Mutating a minibinder against acyl-coenzyme A thioesterase THEM4

Target, THEM4: MAGPEDVLNGGIIATIIDCHSICTAIADAYRRENREINTKPFIWYVTASLKIDYLRPTPIAELVTLRSRIKEVKGKKTIVLCSLYSGDEERVKAEVVAVRVPVDMWYKG

Starting binder: MFFYPLKKNGKILLIPEMEIEDEKIIMAGKIRENDDELHLTSIVGFNPDFDIDELIEIILEEDDD

Computed backbone of the complex, before any changes:
Amino acid sequence: MAGPEDVLNGGIIATIIDCHSICTAIADAYRRENREINTKPFIWYVTASLKIDYLRPTPIAELVTLRSRIKEVKGKKTIVLCSLYSGDEERVKAEVVAVRVPVDMWYKG
Amino acid sequence: MFFYPLKKNGKILLIPEMEIEDEKIIMAGKIRENDDELHLTSIVGFNPDFDIDELIEIILEEDDD
Repeated sequence: MAGPEDVLNGGIIATIIDCHSICTAIADAYRRENREINTKPFIWYVTASLKIDYLRPTPIAELVTLRSRIKEVKGKKTIVLCSLYSGDEERVKAEVVAVRVPVDMWYKG
Repeated sequence: MFFYPLKKNGKILLIPEMEIEDEKIIMAGKIRENDDELHLTSIVGFNPDFDIDELIEIILEEDDD
């Protein structure tokens, strides 16, 4: 059974972008507070929206990478721009809205 | 989905592990700052062709240019 190549599923792409972008927002918040990552009190964000433009198929035969930066921070809201690459070509681009939520160390989640 | 930033060898790594169907998807990420802007780069590994130690080696040797 031969196919030209395996491509990455769009739902998996969304999951990867979501995870990567929330990590970006968390790291940025620690940086803005001049704190080491994962120190207490913990900083946590949840995804409020995920806007994804699937520009081209994403083959997995080449290395899949993501690159992100902070577009805007306004109050508890952070907008992250994220691009996903296969090889050197941008395959998917996204705008992710992350919202900072309170985290209580005796609270399960 | 759970993910946690880590610090290793003086660099910040993000190592989420995801399982979809019977295959694992792993990521290793590196944070860098350029002109007071934070950027995150992640590399994604699929199936048994990559393990986490290999992804960490790749991302740590990525050029900062």

All structures and binding effects here were computed rather than measured, and would need experiments to confirm them.

The first variant, E61K in the binder's helix, scored about level with the starting design. Neither glutamate nor lysine kept a steady contact with the target, so the reversed charge had no evident partner. The starting design remained the incumbent.

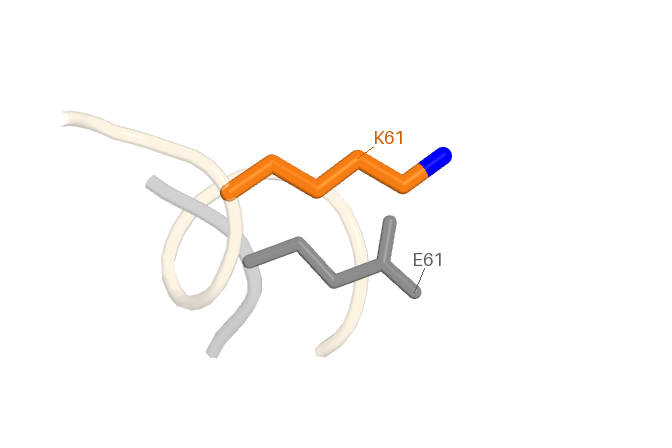
Binder mutation E61K, with no target residue near enough to draw; close-ups show old side chains in gray, new ones in orange and target residues in blue. Each close-up shows one of several predicted models, with close polar atoms joined by dashes; the description keeps to bonds found in a majority of the models.

E33R, in the binder's third strand, was computed to be unfavorable and was dropped. Both side chains lay against target R31, but the mutation put a positive charge beside another, which may explain the loss. Elsewhere, binder M1 and L14 gained contacts, while binder F46 left target I60.

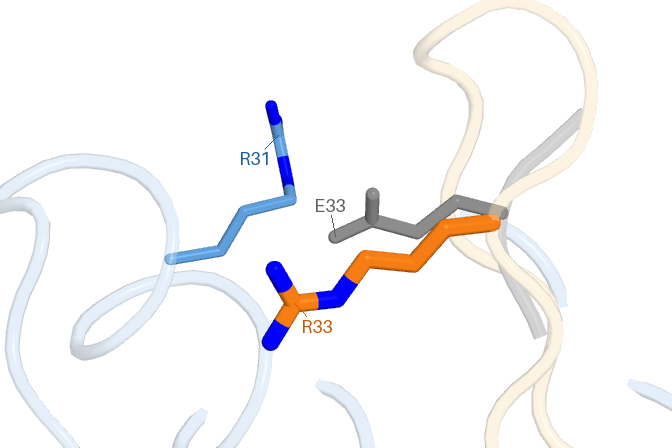
Binder mutation E33R with target R31.

I43K, in the fourth strand, was predicted to stabilize the complex and became the incumbent. Isoleucine had rested on target L63. Lysine kept that contact, reached target T65 and hydrogen-bonded to it, while binder I58 also settled against target L63. A lysine offers both a hydrocarbon stem for packing and a polar tip, and these apparently outweighed the like charge of nearby target R67.

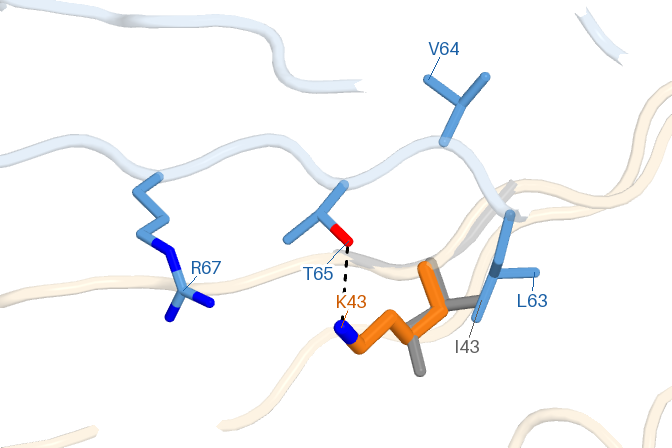
Binder mutation I43K with target L63, V64, T65 and R67.

The combination of L6F, I20V, K43I and L55I scored below the incumbent and was set aside. Back at position 43, isoleucine touched target L63 and T65 but could not form the hydrogen bond. Binder V20 kept target I12 and lost T15, position 6 stayed off the interface, and position 55 still only grazed target L63. Undoing the lysine was a plausible cause, although the other mutations may have contributed.

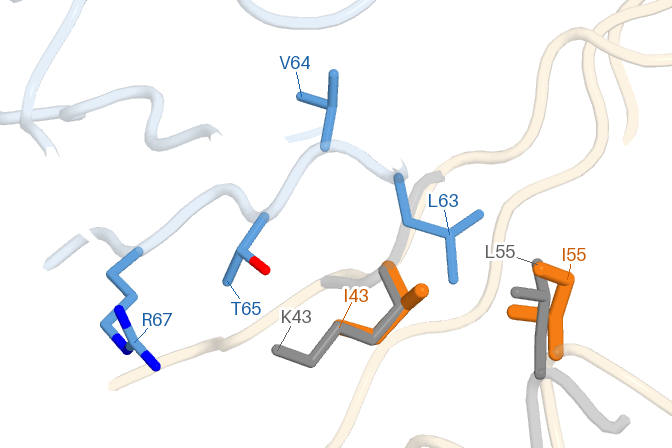
Binder mutations K43I and L55I with target L63, V64, T65 and R67.

F2I, in the first strand, was predicted to destabilize the complex and was not kept. The phenylalanine had brushed target W44 and Y107, whereas isoleucine held no steady contact. Even a glancing contact between aromatic rings may have been useful here.

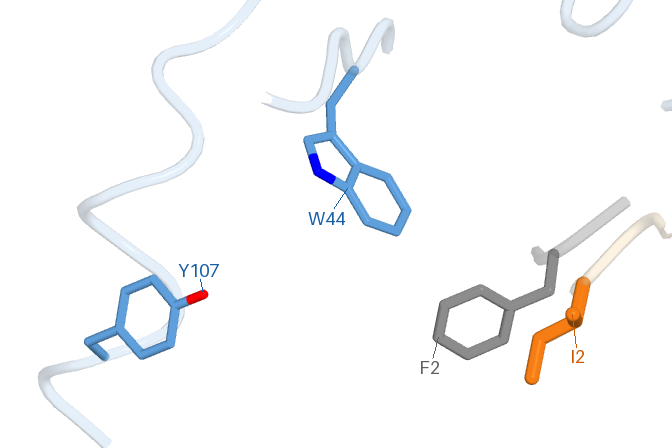
Binder mutation F2I with target W44 and Y107.

The loop mutation D22Y was computed to be unfavorable, leaving the incumbent in place. Neither residue engaged the target steadily, so the contacts did not explain the result.

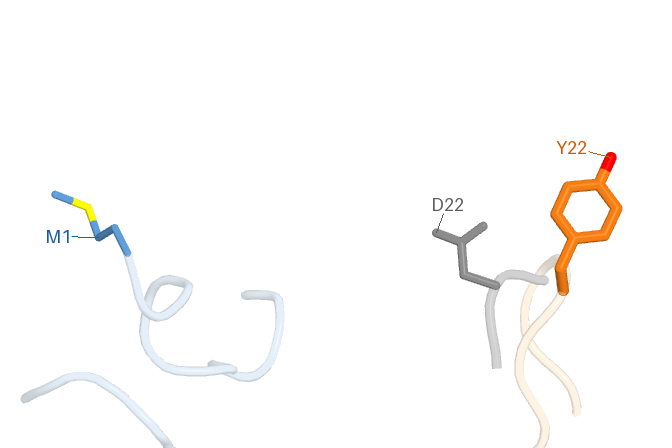
Binder mutation D22Y with target M1.

Together, F2S, F3Y, F46N and I58F scored far below the incumbent and were discarded. Binder S2 lost the light contact with target W44 and Y107. Y3 still lay on target C23, I26 and I37, but its contact with target N38 no longer included a backbone hydrogen bond. Binder F46 had covered the hydrophobic target residues L8, I60 and V64, while the smaller, polar asparagine only skimmed L8 and I60. Position 58 stayed on target L63. Losing aromatic packing at positions 2 and 46 probably hurt, but no single mutation could be blamed.

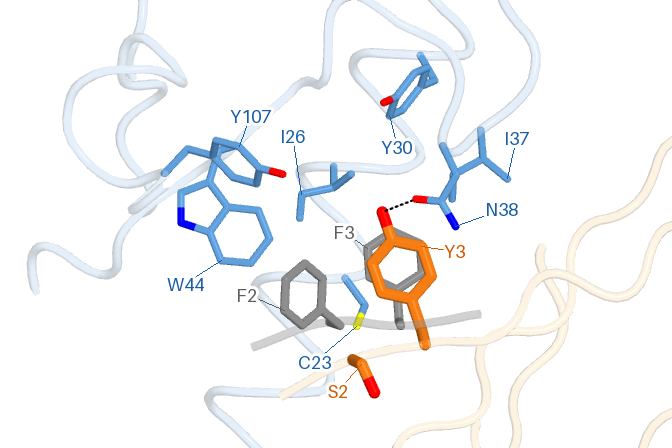
Binder mutations F3Y and F2S with target C23, I26, Y30, I37, N38, W44 and Y107.

E33W was computed to be roughly neutral and was not adopted. Tryptophan lay against target R31 as glutamate had. Binder D36 gained a salt bridge to that arginine, and binder L38 shifted from it to target D28. Since a bulky neutral ring was tolerated, the earlier trouble with arginine at this position was more likely its charge than its size.

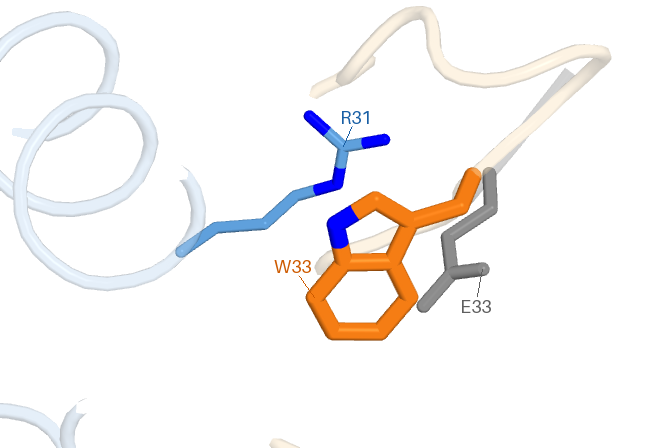
Binder mutation E33W with target R31.

Shortening a second-strand side chain with I12V scored below the incumbent, which stayed. Both residues made only marginal contact with target I37, so the interface offered no clear explanation.

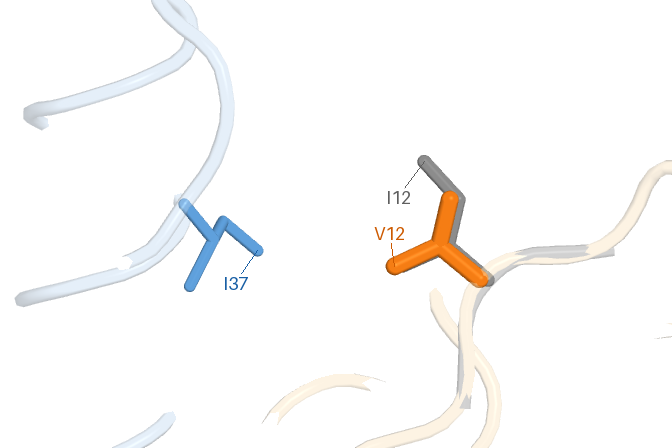
Binder mutation I12V with target I37.

P5V, in the first strand, was computed to be favorable and was carried forward. Valine met target I37 and N38 just as proline had. Around it, binder F3 added packing against target N38, and binder L14 and P16 reached target C23, although binder F46 lost target V64. Valine suits a strand and restores the backbone NH that proline lacks, so it may have helped this face of the binder settle onto the target.

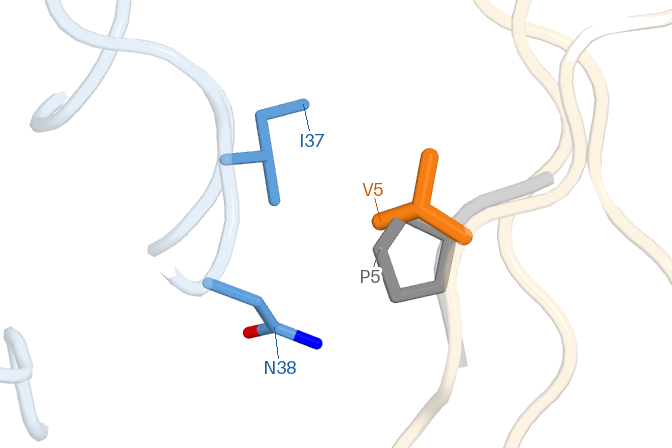
Binder mutation P5V with target I37 and N38.

The pair E37I and F50D was predicted to stabilize the complex, and both joined the incumbent. In the binder's fourth strand, E37 had lightly touched target R69, and isoleucine grazed target I70 as well. Neighboring binder L38 gained a backbone hydrogen bond with target I70, extending the pairing between binder and target strands, and binder E33 formed a salt bridge with target R31. In the binder's helix, aspartate gave up the contact F50 had made with target L63. Some packing around target H20 and C23 was also lost. A strand-favoring isoleucine may have encouraged the longer pairing, but neither mutation was tested alone.

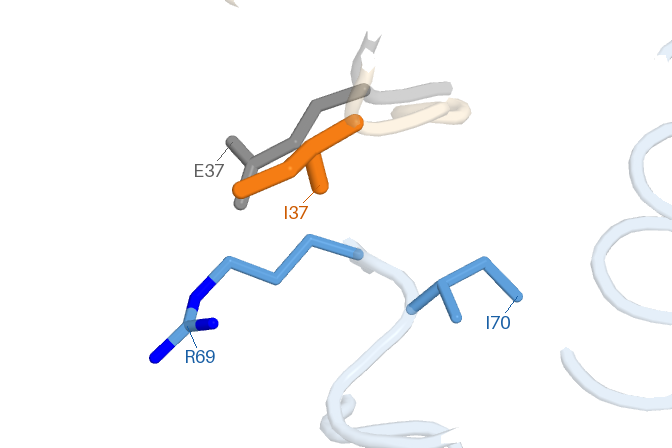
Binder mutation E37I with target R69 and I70.

I25L, in the third strand, was computed to be strongly unfavorable and was rejected. The side chain moved from target I12 to target I16. Binder M18 lost its contact with that same I16, binder K7 lost a salt bridge to target E36, and binder R32 came close to the like-charged target R67. Leucine is the same size as isoleucine but branches farther from the backbone, and that difference in shape may have unsettled the surrounding fit.

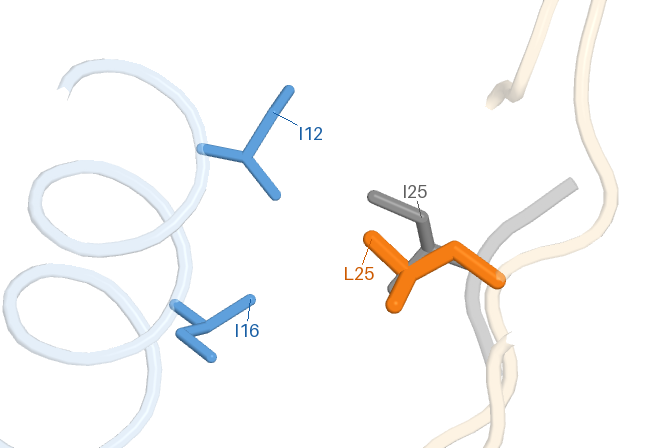
Binder mutation I25L with target I12 and I16.

With E54F, in the binder's helix, the design scored far below the incumbent, and the mutation was dropped. The variant could not be placed reliably on the target. E54 had made no steady contact there, so lost interface contacts did not account for this.

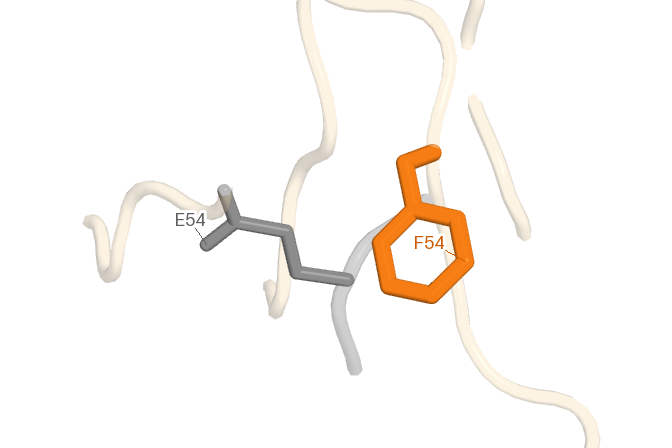
Binder mutation E54F, laid onto the incumbent's pose, with no target residue near enough to draw.

T41I was predicted to destabilize the complex severely and was also discarded. The threonine had rested against target R67, in the middle of the binder's pairing strand. The variant gave no dependable bound structure, so one can only infer that this site preferred a small, polar side chain to a larger hydrophobic one.

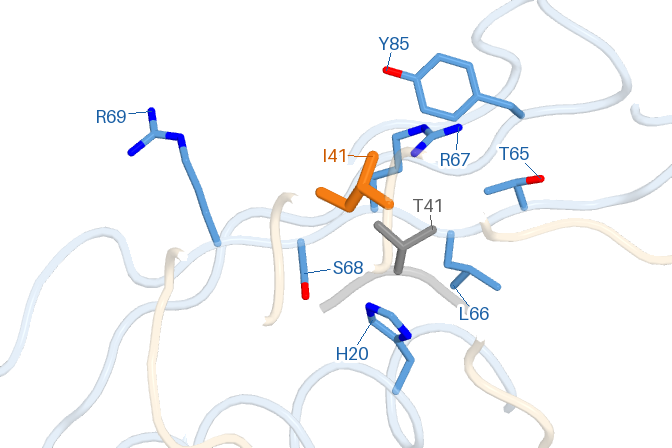
Binder mutation T41I, laid onto the incumbent's pose, with target H20, T65, L66, R67, S68, R69 and Y85.

Combining V5L, E23A, E33F and K43R was computed to be highly unfavorable, and the incumbent stood. In the incumbent, binder V5 met target I37 and N38, binder E23 brushed target I12, binder E33 formed a salt bridge with target R31, and binder K43 hydrogen-bonded to target T65. Phenylalanine could not have kept the salt bridge, but the variant's placement was too uncertain to show which mutation mattered.

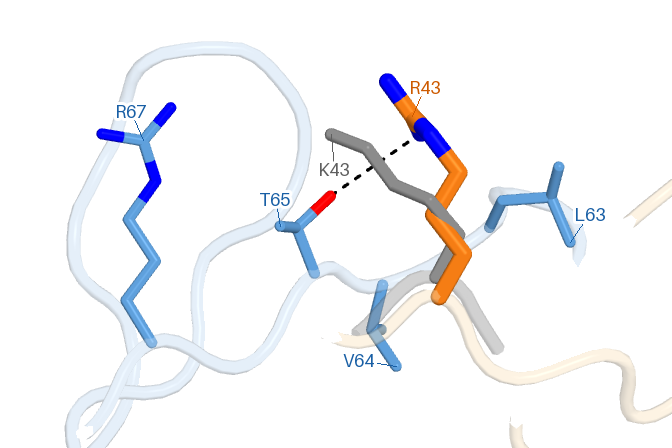
Binder mutation K43R with target L63, V64, T65 and R67.

D65N, at the binder's C-terminus, scored about the same as the incumbent and was not retained. Aspartate had no steady partner, and asparagine just reached target R67. New contacts from binder M27 to target L66 and binder L40 to target C23 brought no clear predicted benefit.

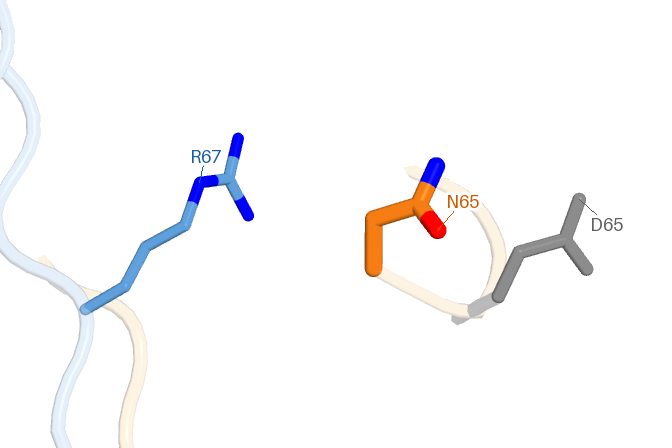
Binder mutation D65N with target R67.

The set P16I, I20V, I31V and D36G scored above the incumbent and replaced it. In the binder's second strand, I16 kept target C23 but not C19, and V20 kept target T15 but not I12. Binder V31 lost faint contacts with target A27 and I37, and G36 gave up the aspartate's salt bridge to target R31. Meanwhile, binder M1 and F3 gained packing against target W44, and binder I25 against target I16. Removing another strand proline may have allowed a better overall fit, though no mutation was isolated. I20V had also appeared in an unfavorable set, so its own effect remained unknown.

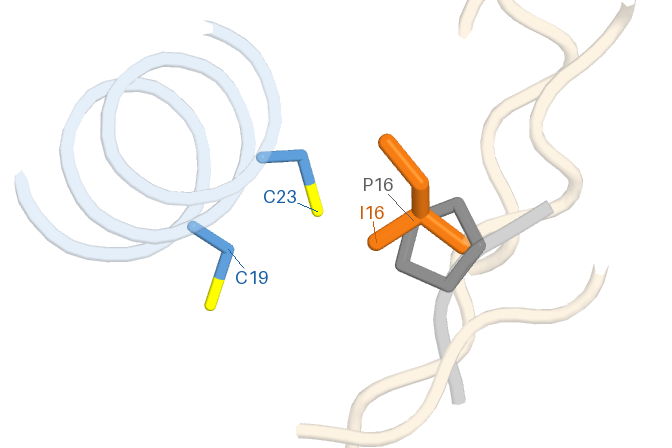
Binder mutation P16I with target C19 and C23.

L40Q, in the fourth strand, was computed to be unfavorable and was not kept. Leucine had nestled against target H20 and T24. Glutamine preserved the backbone pairing with target S68, stayed against H20 and formed hydrogen bonds to T24 and the H20 backbone. Elsewhere, binder F3 lost its backbone hydrogen bond to target N38, and binder M18 and V20 lost contacts. The new polar bonds probably did not repay the cost of taking an amide out of water and giving up hydrophobic packing.

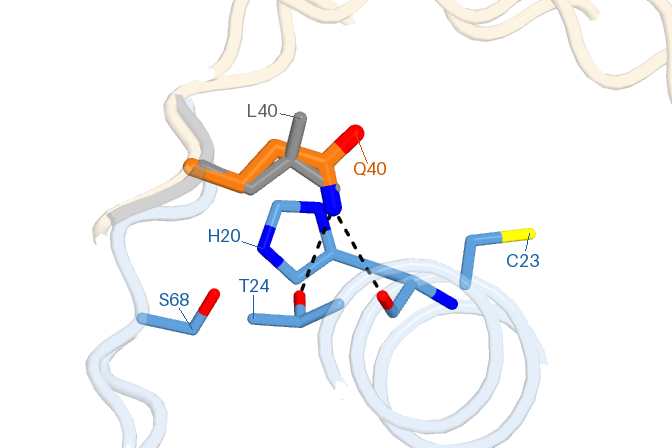
Binder mutation L40Q with target H20, C23, T24 and S68.

The best design carried P5V, P16I, I20V, I31V, D36G, E37I, I43K and F50D. It scored far above the start, with a confidently predicted interface.

Final binder: MFFYVLKKNGKILLIIEMEVEDEKIIMAGKVRENDGILHLTSKVGFNPDDDIDELIEIILEEDDD

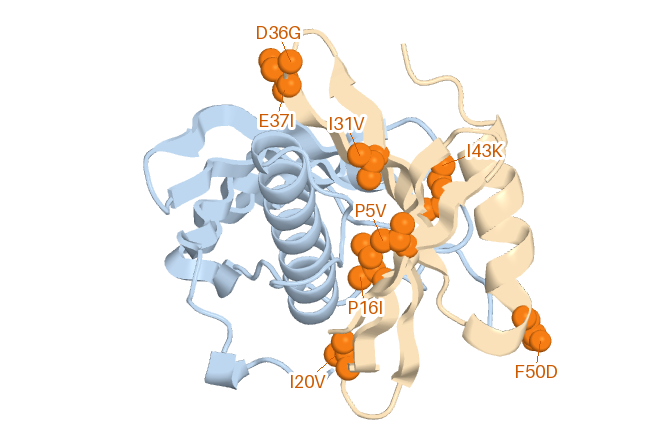
The final complex, with the target in pale blue, the binder in pale orange and side chains that differ from the start as orange spheres.

For this target, the predictions favored a binder strand paired with the target's edge strand, with the backbones of binder L38, L40, S42 and V44 bonded to target I70, S68, L66 and V64. Along it, they favored hydrophobic leucine at binder position 40, threonine at 41 beside target R67, and a lysine at 43 able to reach target T65. Binder S42, never varied, hydrogen-bonded to target H20.

The predictions also favored hydrophobic cover for the target's helix from T15 to I26 and the nearby I37 and W44, supplied by binder M1, F3, V5, L14, I16, M18, V20, I25 and M27. Valine was preferred to proline at binder position 5, isoleucine to valine at 12, isoleucine to leucine at 25, and phenylalanine to isoleucine at 2. Binder F46 covered target L8 and I60, although it was changed only alongside other mutations. Salt bridges joined binder K7, E33 and E62 to target E36, R31 and R67.

The changes to avoid, by these predictions, were a positive side chain at binder position 33 facing target R31, a polar amide at 40, a larger hydrophobic residue at 41, and aromatic replacements for the acidic D22 and E54, even though those two made no steady contact with the target.